Notes on a heavy- and light-chain binder for a TonB C-terminal domain-containing protein

The surface the binder covered was a lysine-rich strand of the target, the loop after it, and the helix that followed, where a glutamate sat among greasier residues. A second helix, with an exposed leucine, lay alongside. The target was a TonB C-terminal domain-containing protein from Cyclobacteriaceae. The binder was an antibody Fv, numbered sequentially along each chain. Every structure and every shift in binding below was computed, taken from how a structure prediction model rated each variant's interface; nothing was measured.

Target: MEKIKLTVITLLTLTLSFSVNAQWEEKMLTMLESGAVNESMFLEMVPPGFIGGQEALETYIADNLKYPSLAIRQGMEGTVLVMFKITSDGTIVEATIKKSCKPILDEAALDLIKGMPQWNPATQGRTTVETYYQLPIRFSLQ

Starting design, the first parent sequence: VH: QVQLQQSGAELMKPGASVKISCKATGYDITYFPMEWVKQRPGHGLEWIGEIEPGEGDTHYNEKFKGKATFTADKSSNTAYMQLSSLTSEDSAVYYCARLYSVKDSYNTYWGQGTSVTVSS VL: DIKMTQSPSSMYASLGERVTITCKASQDIADYVNWFQQKPGKSPKTLIYRSDNLVDGVPSRFSGSGSGQDYSLTISSLEYEDMGIYYCLQNVTYPNTFGSGTKLEIK

Structure prediction before any mutation:
Amino acid sequence: MEKIKLTVITLLTLTLSFSVNAQWEEKMLTMLESGAVNESMFLEMVPPGFIGGQEALETYIADNLKYPSLAIRQGMEGTVLVMFKITSDGTIVEATIKKSCKPILDEAALDLIKGMPQWNPATQGRTTVETYYQLPIRFSLQ
Amino acid sequence: QVQLQQSGAELMKPGASVKISCKATGYDITYFPMEWVKQRPGHGLEWIGEIEPGEGDTHYNEKFKGKATFTADKSSNTAYMQLSSLTSEDSAVYYCARLYSVKDSYNTYWGQGTSVTVSS
Amino acid sequence: DIKMTQSPSSMYASLGERVTITCKASQDIADYVNWFQQKPGKSPKTLIYRSDNLVDGVPSRFSGSGSGQDYSLTISSLEYEDMGIYYCLQNVTYPNTFGSGTKLEIK
Repeated sequence: MEKIKLTVITLLTLTLSFSVNAQWEEKMLTMLESGAVNESMFLEMVPPGFIGGQEALETYIADNLKYPSLAIRQGMEGTVLVMFKITSDGTIVEATIKKSCKPILDEAALDLIKGMPQWNPATQGRTTVETYYQLPIRFSLQ
Repeated sequence: QVQLQQSGAELMKPGASVKISCKATGYDITYFPMEWVKQRPGHGLEWIGEIEPGEGDTHYNEKFKGKATFTADKSSNTAYMQLSSLTSEDSAVYYCARLYSVKDSYNTYWGQGTSVTVSS
Repeated sequence: DIKMTQSPSSMYASLGERVTITCKASQDIADYVNWFQQKPGKSPKTLIYRSDNLVDGVPSRFSGSGSGQDYSLTISSLEYEDMGIYYCLQNVTYPNTFGSGTKLEIK
């Protein structure tokens, strides 16, 4: 048990990012430390995933993000952090702004998230469970 | 219930500095920018700037650069604005506000205001 | 900076009258305009966000409209409680900018 906690903490500190796996590990560690789950439940949890993995998620974002024309004209850049729920059937719902930039960029980021296909949901053992996740959406003028 | 509670009125001498607090209850301040607004009689509302408390990123109205400084303390869920080198033109009511909303997601709130009076 | 030209600066109106207040932006703001009401001695209160979205709990006699550079706030039938100062705000381009305000007084 001490070995498992140390391994998860080490992975979390080495992979701190907004990727689905990093967020999942941080959430699971928090639940274990707070007593919301026990060690047996922790070991049976499987993270949710975008179909095709992290590279497919990054490609989807790159291909589908719509940079607003007014934002381009005004030279607006920034990162919007969106929080959303992945339901037990993999549907994306409850997309909200976690960290705002400008409303015009935030709305473009929300539209991107709301347009996502179904994800593979998280599981605990054989049961699908819902989860909340966060994704940074970067607006850069290159 | 979301509430923004500001610190009390301040009577200040010219050249001094003052720090106004804005404590949020009912939500985590890292979720939205905190806006700061100045109101003098006869001048209406002036946007001073905003802070994004999660990362500490700030945006200032150029008019207030050097005058106003924003900070935030996530552990106390409190945003701050410091006004430096006070003059009589800084005498005003200052508001913190969460003025952010997007289509189908409304979340705006105003603090009660903090009166700053600069006497000679 | 985007200048928000608000008019009129003040007006008198009768109970039940239709009231319209306008804001003209110096450039296209793509409907990112908010409207506030401020009563004497009180903090401002948001009425309309994103040009035409009514805040929950605000009476339905209030409405917003406009596009591009031209926006308006309308009170369909003025009530005594509507007396106060009204402001528009654009929040699409830094610095965010307020209109100069419209003082609404009841005859």

In the starting model, heavy-chain Y100 packed against target I97, S100, P103 and D106, and heavy-chain D57 paired with target K99. Light-chain Y32 and R50 both engaged target E107, by hydrogen bond and salt bridge.

The first candidate carried F to Y at position 32 (CDR-H1) and K to N at position 103 (CDR-H3) in the heavy chain, with Y to N at position 94 and P to I at position 95 (both CDR-L3) in the light chain. Together they were expected to raise affinity for the target. Heavy-chain Y32 now packed on target S100, where F32 had only brushed I97 and K98. N103 gave up K103's backbone hydrogen bond to E107, and light-chain N94 gave up Y94's packing on K102. Heavy-chain E50 gained a salt bridge with K102, an attraction of opposite charges that may have helped. All four edits entered the parent sequence.

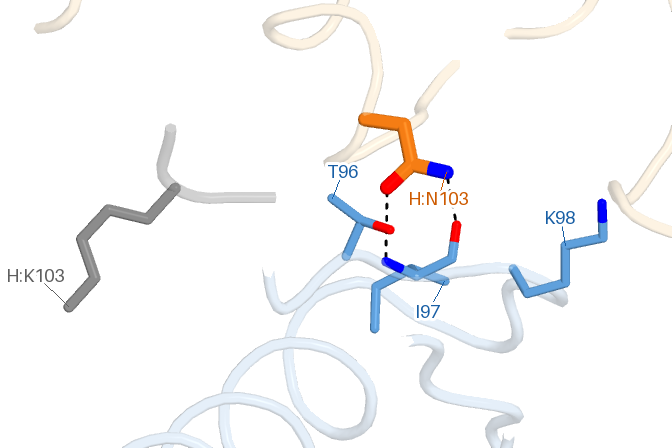
Heavy-chain K to N at position 103, with the old side chain (gray) laid onto the new pose, the new one in orange, and target T96, I97 and K98 in blue. Here and below, any dashes link polar atoms that lie close in one sampled model; the text counts only contacts that most of the models share.

The next candidate made heavy-chain edits N to K at position 103, S to Y at position 105 and T to S at position 108 (all CDR-H3), plus light-chain N to Y at position 94. The set likely made a much looser binder than the parent sequence. K103 regained its backbone hydrogen bond to target E107, and Y94 packed on M76 and bonded to the backbone of E77. Yet the whole pose shifted, and heavy-chain P33 and E55 lost their contacts with S100 and K99. The contacts do not show which edit was to blame, and the parent stood.

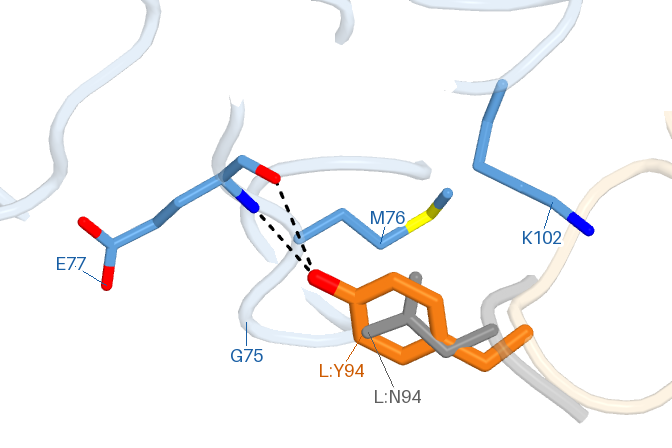
Light-chain N to Y at position 94, near target G75, M76, E77 and K102.

Another candidate combined heavy-chain Y to M at position 31 (CDR-H1) and Y to L at position 106 (CDR-H3) with light-chain Y to F at position 32 (CDR-L1) and R to I at position 50 (CDR-L2). Bottom line on the four edits: much poorer predicted binding. The model no longer placed the binder reliably, so no new contacts could be read. In the parent, light-chain Y32 and R50 had both held target E107; F lacks the hydroxyl and I lacks the charge, which probably contributed. None was kept.

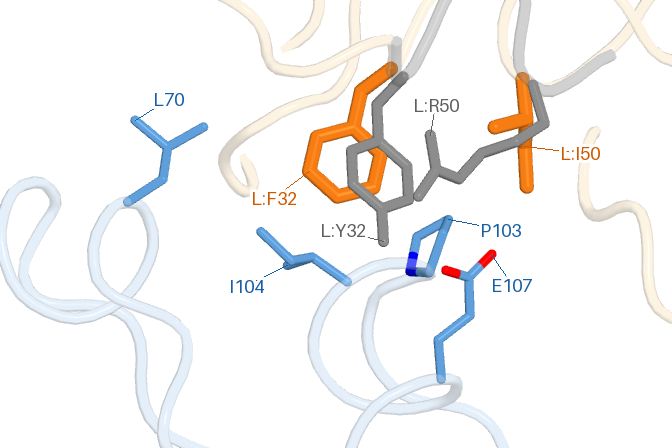
Light-chain Y to F at position 32 and R to I at position 50, laid onto the earlier design's pose, with target L70, P103, I104 and E107.

A single edit followed, heavy-chain L to G at position 99, in CDR-H3. Predicted affinity for the target after it: improved. Neither L99 nor G99 had a steady contact with the target, so the contacts do not explain the gain. With no other change alongside, though, the credit belongs to this edit, and G99 joined the parent sequence.

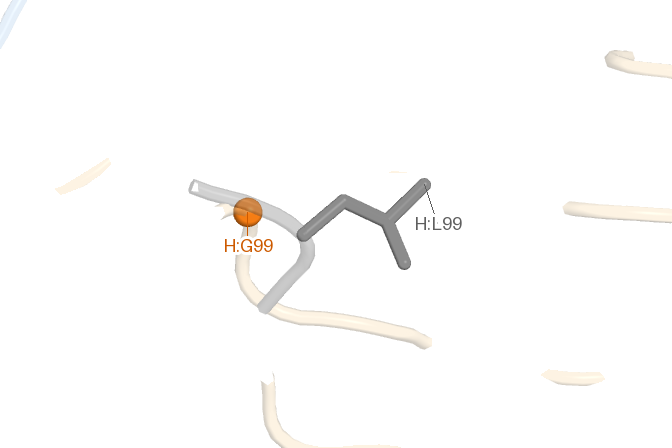
Heavy-chain L to G at position 99, with no target residue close enough to be drawn.

Next came heavy-chain E to P at position 55 (CDR-H2) and Y to F at position 100 (CDR-H3), with light-chain D to N at position 28 (CDR-L1). Applied to the parent, the trio was predicted to disfavor binding. Y100 had packed on target P103, and F100 kept no steady contact, although light-chain N91 began packing there. P55 lost E55's light touch on T79 and K99, while position 28 still only grazed L70. The lost Y100 packing may have mattered, but the edits were not separated. The parent was unchanged.

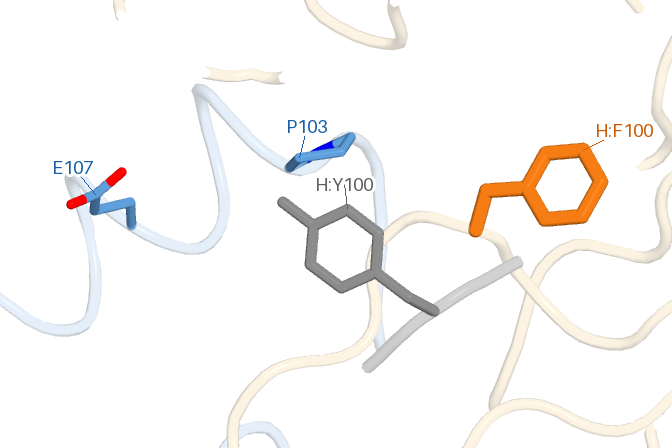
Heavy-chain Y to F at position 100, near target P103 and E107.

The following candidate held heavy-chain P to V at position 33 (CDR-H1) and Y to H at position 100, and light-chain I to L at position 29 (CDR-L1) and N to S at position 96 (CDR-L3). As a group they were expected to lower affinity for the target. V33 lost P33's packing on target S100 and C101, H100 merely skimmed S100 and P103, and S96 lost N96's hydrogen bond to K102. L29 touched L70 as lightly as I29 had. Several contacts thinned at once, a likely reason for the decline, and the edits were dropped.

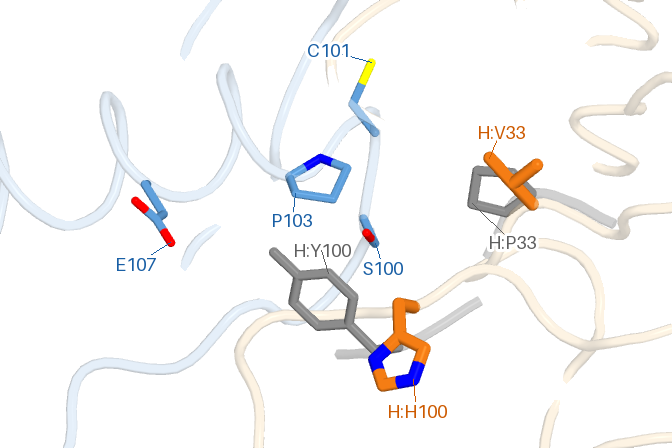
Heavy-chain Y to H at position 100 and P to V at position 33, with target S100, C101, P103 and E107.

Two heavy-chain edits came next: Y to N at position 32 and E to D at position 52 (CDR-H2). The pair likely made a tighter binder than the parent sequence. N32 kept only a light touch on target S100, where Y32 had packed. E52 had just grazed K99 and C101, whereas D52 formed a salt bridge with K99. That charge pairing plausibly drove the gain, though the edits were never tested apart. Both were carried forward.

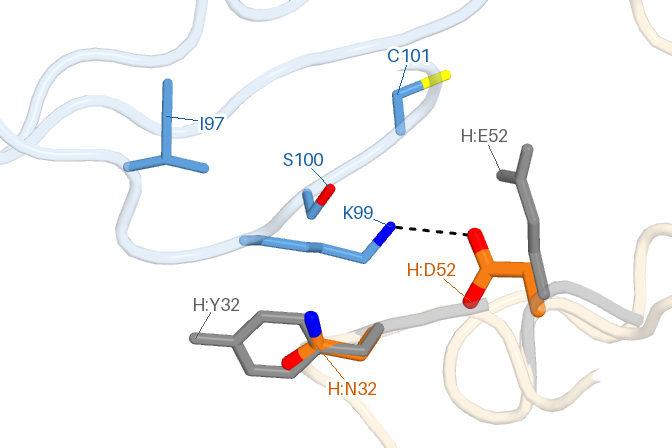
Heavy-chain E to D at position 52 and Y to N at position 32, with target I97, K99, S100 and C101.

A further candidate had heavy-chain Y to D at position 31 and D to V at position 52, with light-chain N to Y at position 94. Bottom line on this set: poorer predicted binding. D31 swapped Y31's packing on target K98 and K99 for a salt bridge with K98. V52, having no charge, lost the salt bridge with K99, which may have outweighed that. Y94 again packed on M76 and bonded to the backbone of E77. The parent remained.

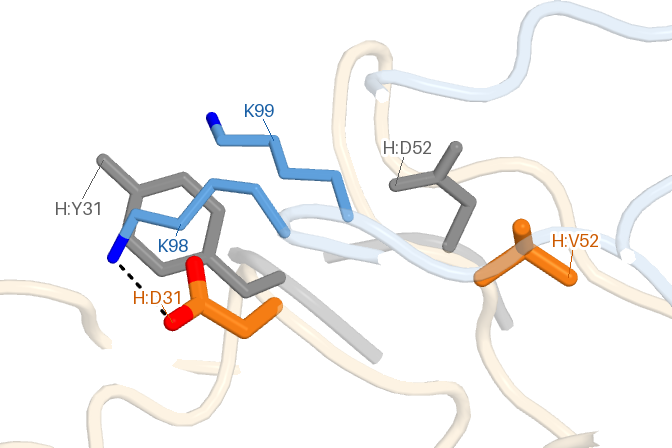
Heavy-chain Y to D at position 31 and D to V at position 52, beside target K98 and K99.

Then heavy-chain P to L at position 33 and Y to D at position 106 were joined by light-chain A to L at position 30 (CDR-L1). Predicted affinity for the target after these edits: improved. L33 traded P33's packing on target S100 for light touches on C101 and K102, and position 106 had no steady contact before or after. Light-chain L30, however, packed on L70 where A30 had reached nothing. Greasy side chains meeting there may have helped. All three edits were adopted.

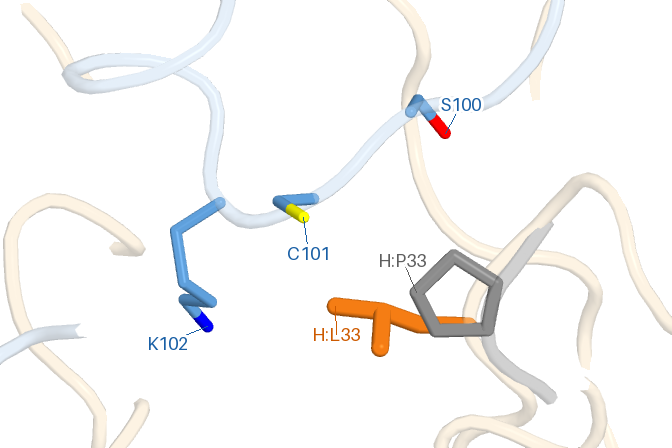
Heavy-chain P to L at position 33, with target S100, C101 and K102.

Heavy-chain N to T at position 32 was then combined with three light-chain edits in CDR-L1: D to E at position 28, L to F at position 30 and Y to H at position 32. Applied to the parent, the combination was predicted to disfavor binding. F30 still packed on target L70, and T32 touched S100 no more firmly than N32. Light-chain H32 still packed on P103, I104 and E107 but lost Y32's hydrogen bond to E107, a plausible part of the cost. Nothing was carried over.

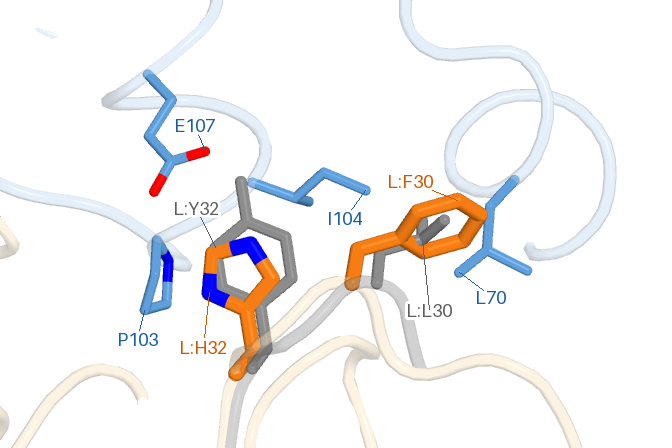
Light-chain Y to H at position 32 and L to F at position 30, with target L70, P103, I104 and E107.

One candidate carried only heavy-chain Y to Q at position 31. It was expected to leave affinity for the target about intact. Q31 lost Y31's packing on target K98 and K99 but kept a backbone-to-backbone hydrogen bond with S100, which does not depend on the side chain and may explain the tolerance. Y31 stayed in the parent.

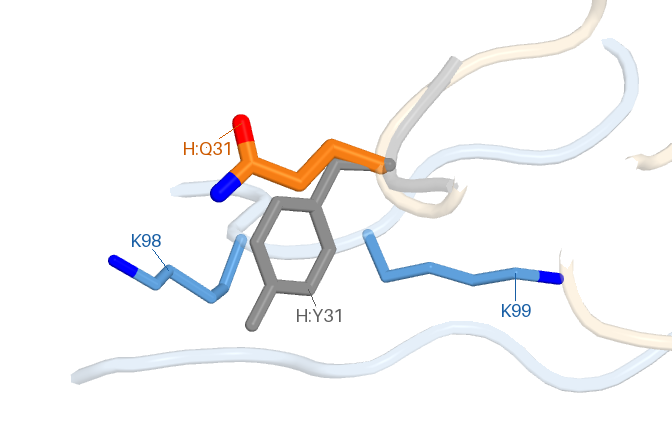
Heavy-chain Y to Q at position 31, near target K98 and K99.

Heavy-chain E to L at position 55 was paired with light-chain D to E at position 28. The two edits likely made the binder neither tighter nor looser than the parent. L55 still packed on target K99, but lost E55's salt bridges with K99 and R138 and its hydrogen bond to the backbone of T79. Position 28 grazed L70 either way. The contacts alone would have suggested a loss, so they do not explain this result. The parent was kept.

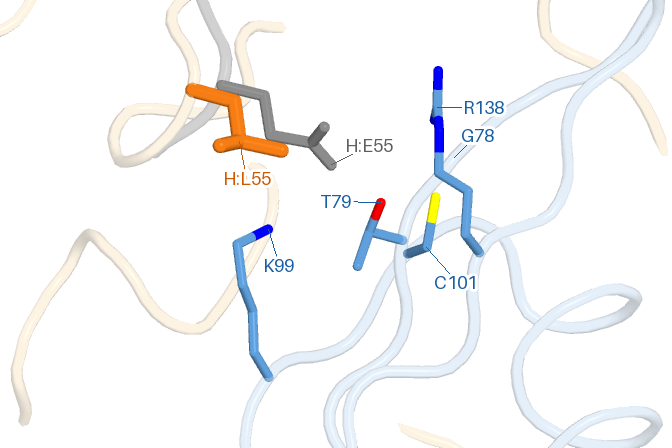
Heavy-chain E to L at position 55, with target G78, T79, K99, C101 and R138.

Heavy-chain N to Y at position 103 was tried with light-chain Y to I at position 32 and V to L at position 92 (CDR-L3). Bottom line on the trio: poorer predicted binding. N103 had packed on target T96 and I97 and bonded to the backbone of I97; Y103 packed on D106 and L110 instead. Light-chain I32 kept P103 but, lacking a hydroxyl, lost the hydrogen bond to E107, a likely contributor. L92 still packed on L70. The edits were set aside.

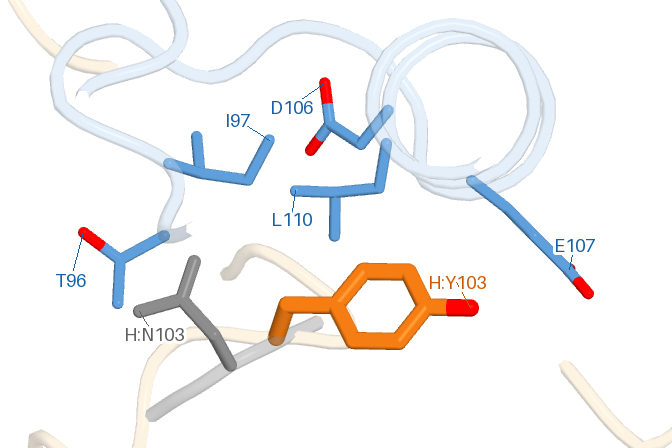
Heavy-chain N to Y at position 103, with target T96, I97, D106, E107 and L110.

The next candidate changed only the light chain: Y to W at position 32, N to D at position 91, T to V at position 93 and N to D at position 94. Predicted affinity for the target after these edits: greatly reduced. W32 kept the packing on target P103, I104 and E107 but not the hydrogen bond to E107, which may have contributed. D91, V93 and D94 largely held their predecessors' contacts, so the size of the drop remains unexplained. The parent stood.

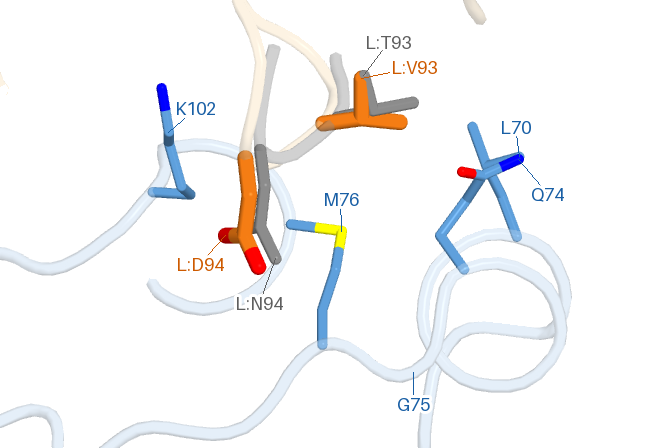
Light-chain T to V at position 93 and N to D at position 94, with target L70, Q74, G75, M76 and K102.

Heavy-chain E to Y at position 50 (CDR-H2) and N to W at position 103 were combined with light-chain V to Y at position 92 and N to Q at position 96. Applied to the parent, the set was predicted to disfavor binding strongly. The model lost any dependable placement, so no replacement contacts could be read. Y50 could not supply the negative charge with which E50 had paired with target K102, one probable factor among four edits. None was retained.

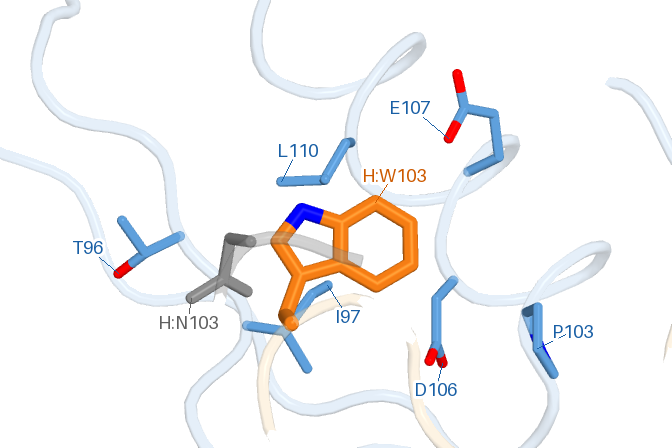
Heavy-chain N to W at position 103, with target T96, I97, P103, D106, E107 and L110.

The best design was therefore the parent sequence that had taken up L33 and D106 in the heavy chain and L30 in the light chain. It was predicted to bind far better than the starting design.

Final design: VH: QVQLQQSGAELMKPGASVKISCKATGYDITYNLMEWVKQRPGHGLEWIGEIDPGEGDTHYNEKFKGKATFTADKSSNTAYMQLSSLTSEDSAVYYCARGYSVNDSDNTYWGQGTSVTVSS VL: DIKMTQSPSSMYASLGERVTITCKASQDILDYVNWFQQKPGKSPKTLIYRSDNLVDGVPSRFSGSGSGQDYSLTISSLEYEDMGIYYCLQNVTNINTFGSGTKLEIK

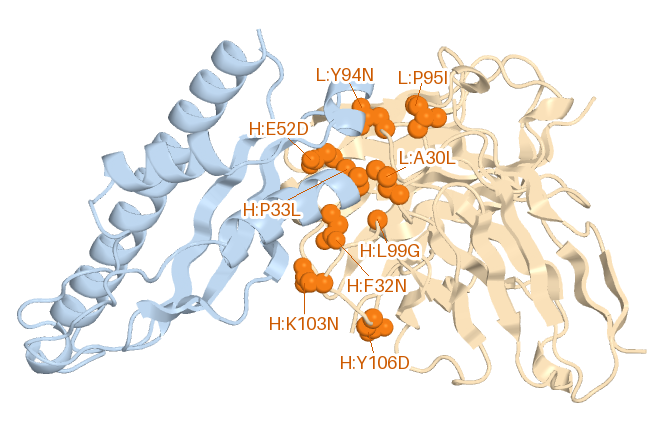
The whole final complex, target in pale blue and binder in pale orange, with side chains that differ from the start as orange spheres.

For this target, the predictions favored acids facing the lysines: heavy-chain E50 toward K102 and D52 toward K99. Heavy-chain E55 also paired with K99, yet leucine there cost nothing in the one candidate that tried it. Target E107 wanted light-chain Y32, which both packs and hydrogen-bonds, with the positive R50 beside it. F, H, I and W at position 32 all came with losses, though always among other edits. Heavy-chain Y100 suited P103 better than F or H seemed to, with the same caution. A greasy side chain at light-chain position 30 suited L70. Asparagine was favored at heavy-chain position 103, where K, Y and W accompanied losses, and at light-chain position 94, where Y and D did. Heavy-chain position 31 tolerated Q, while G99 helped on its own for reasons the contacts do not show. The predictions advised against stripping charge from positions 50 and 52 of the heavy chain or position 50 of the light chain, and against giving up the tyrosine that holds E107.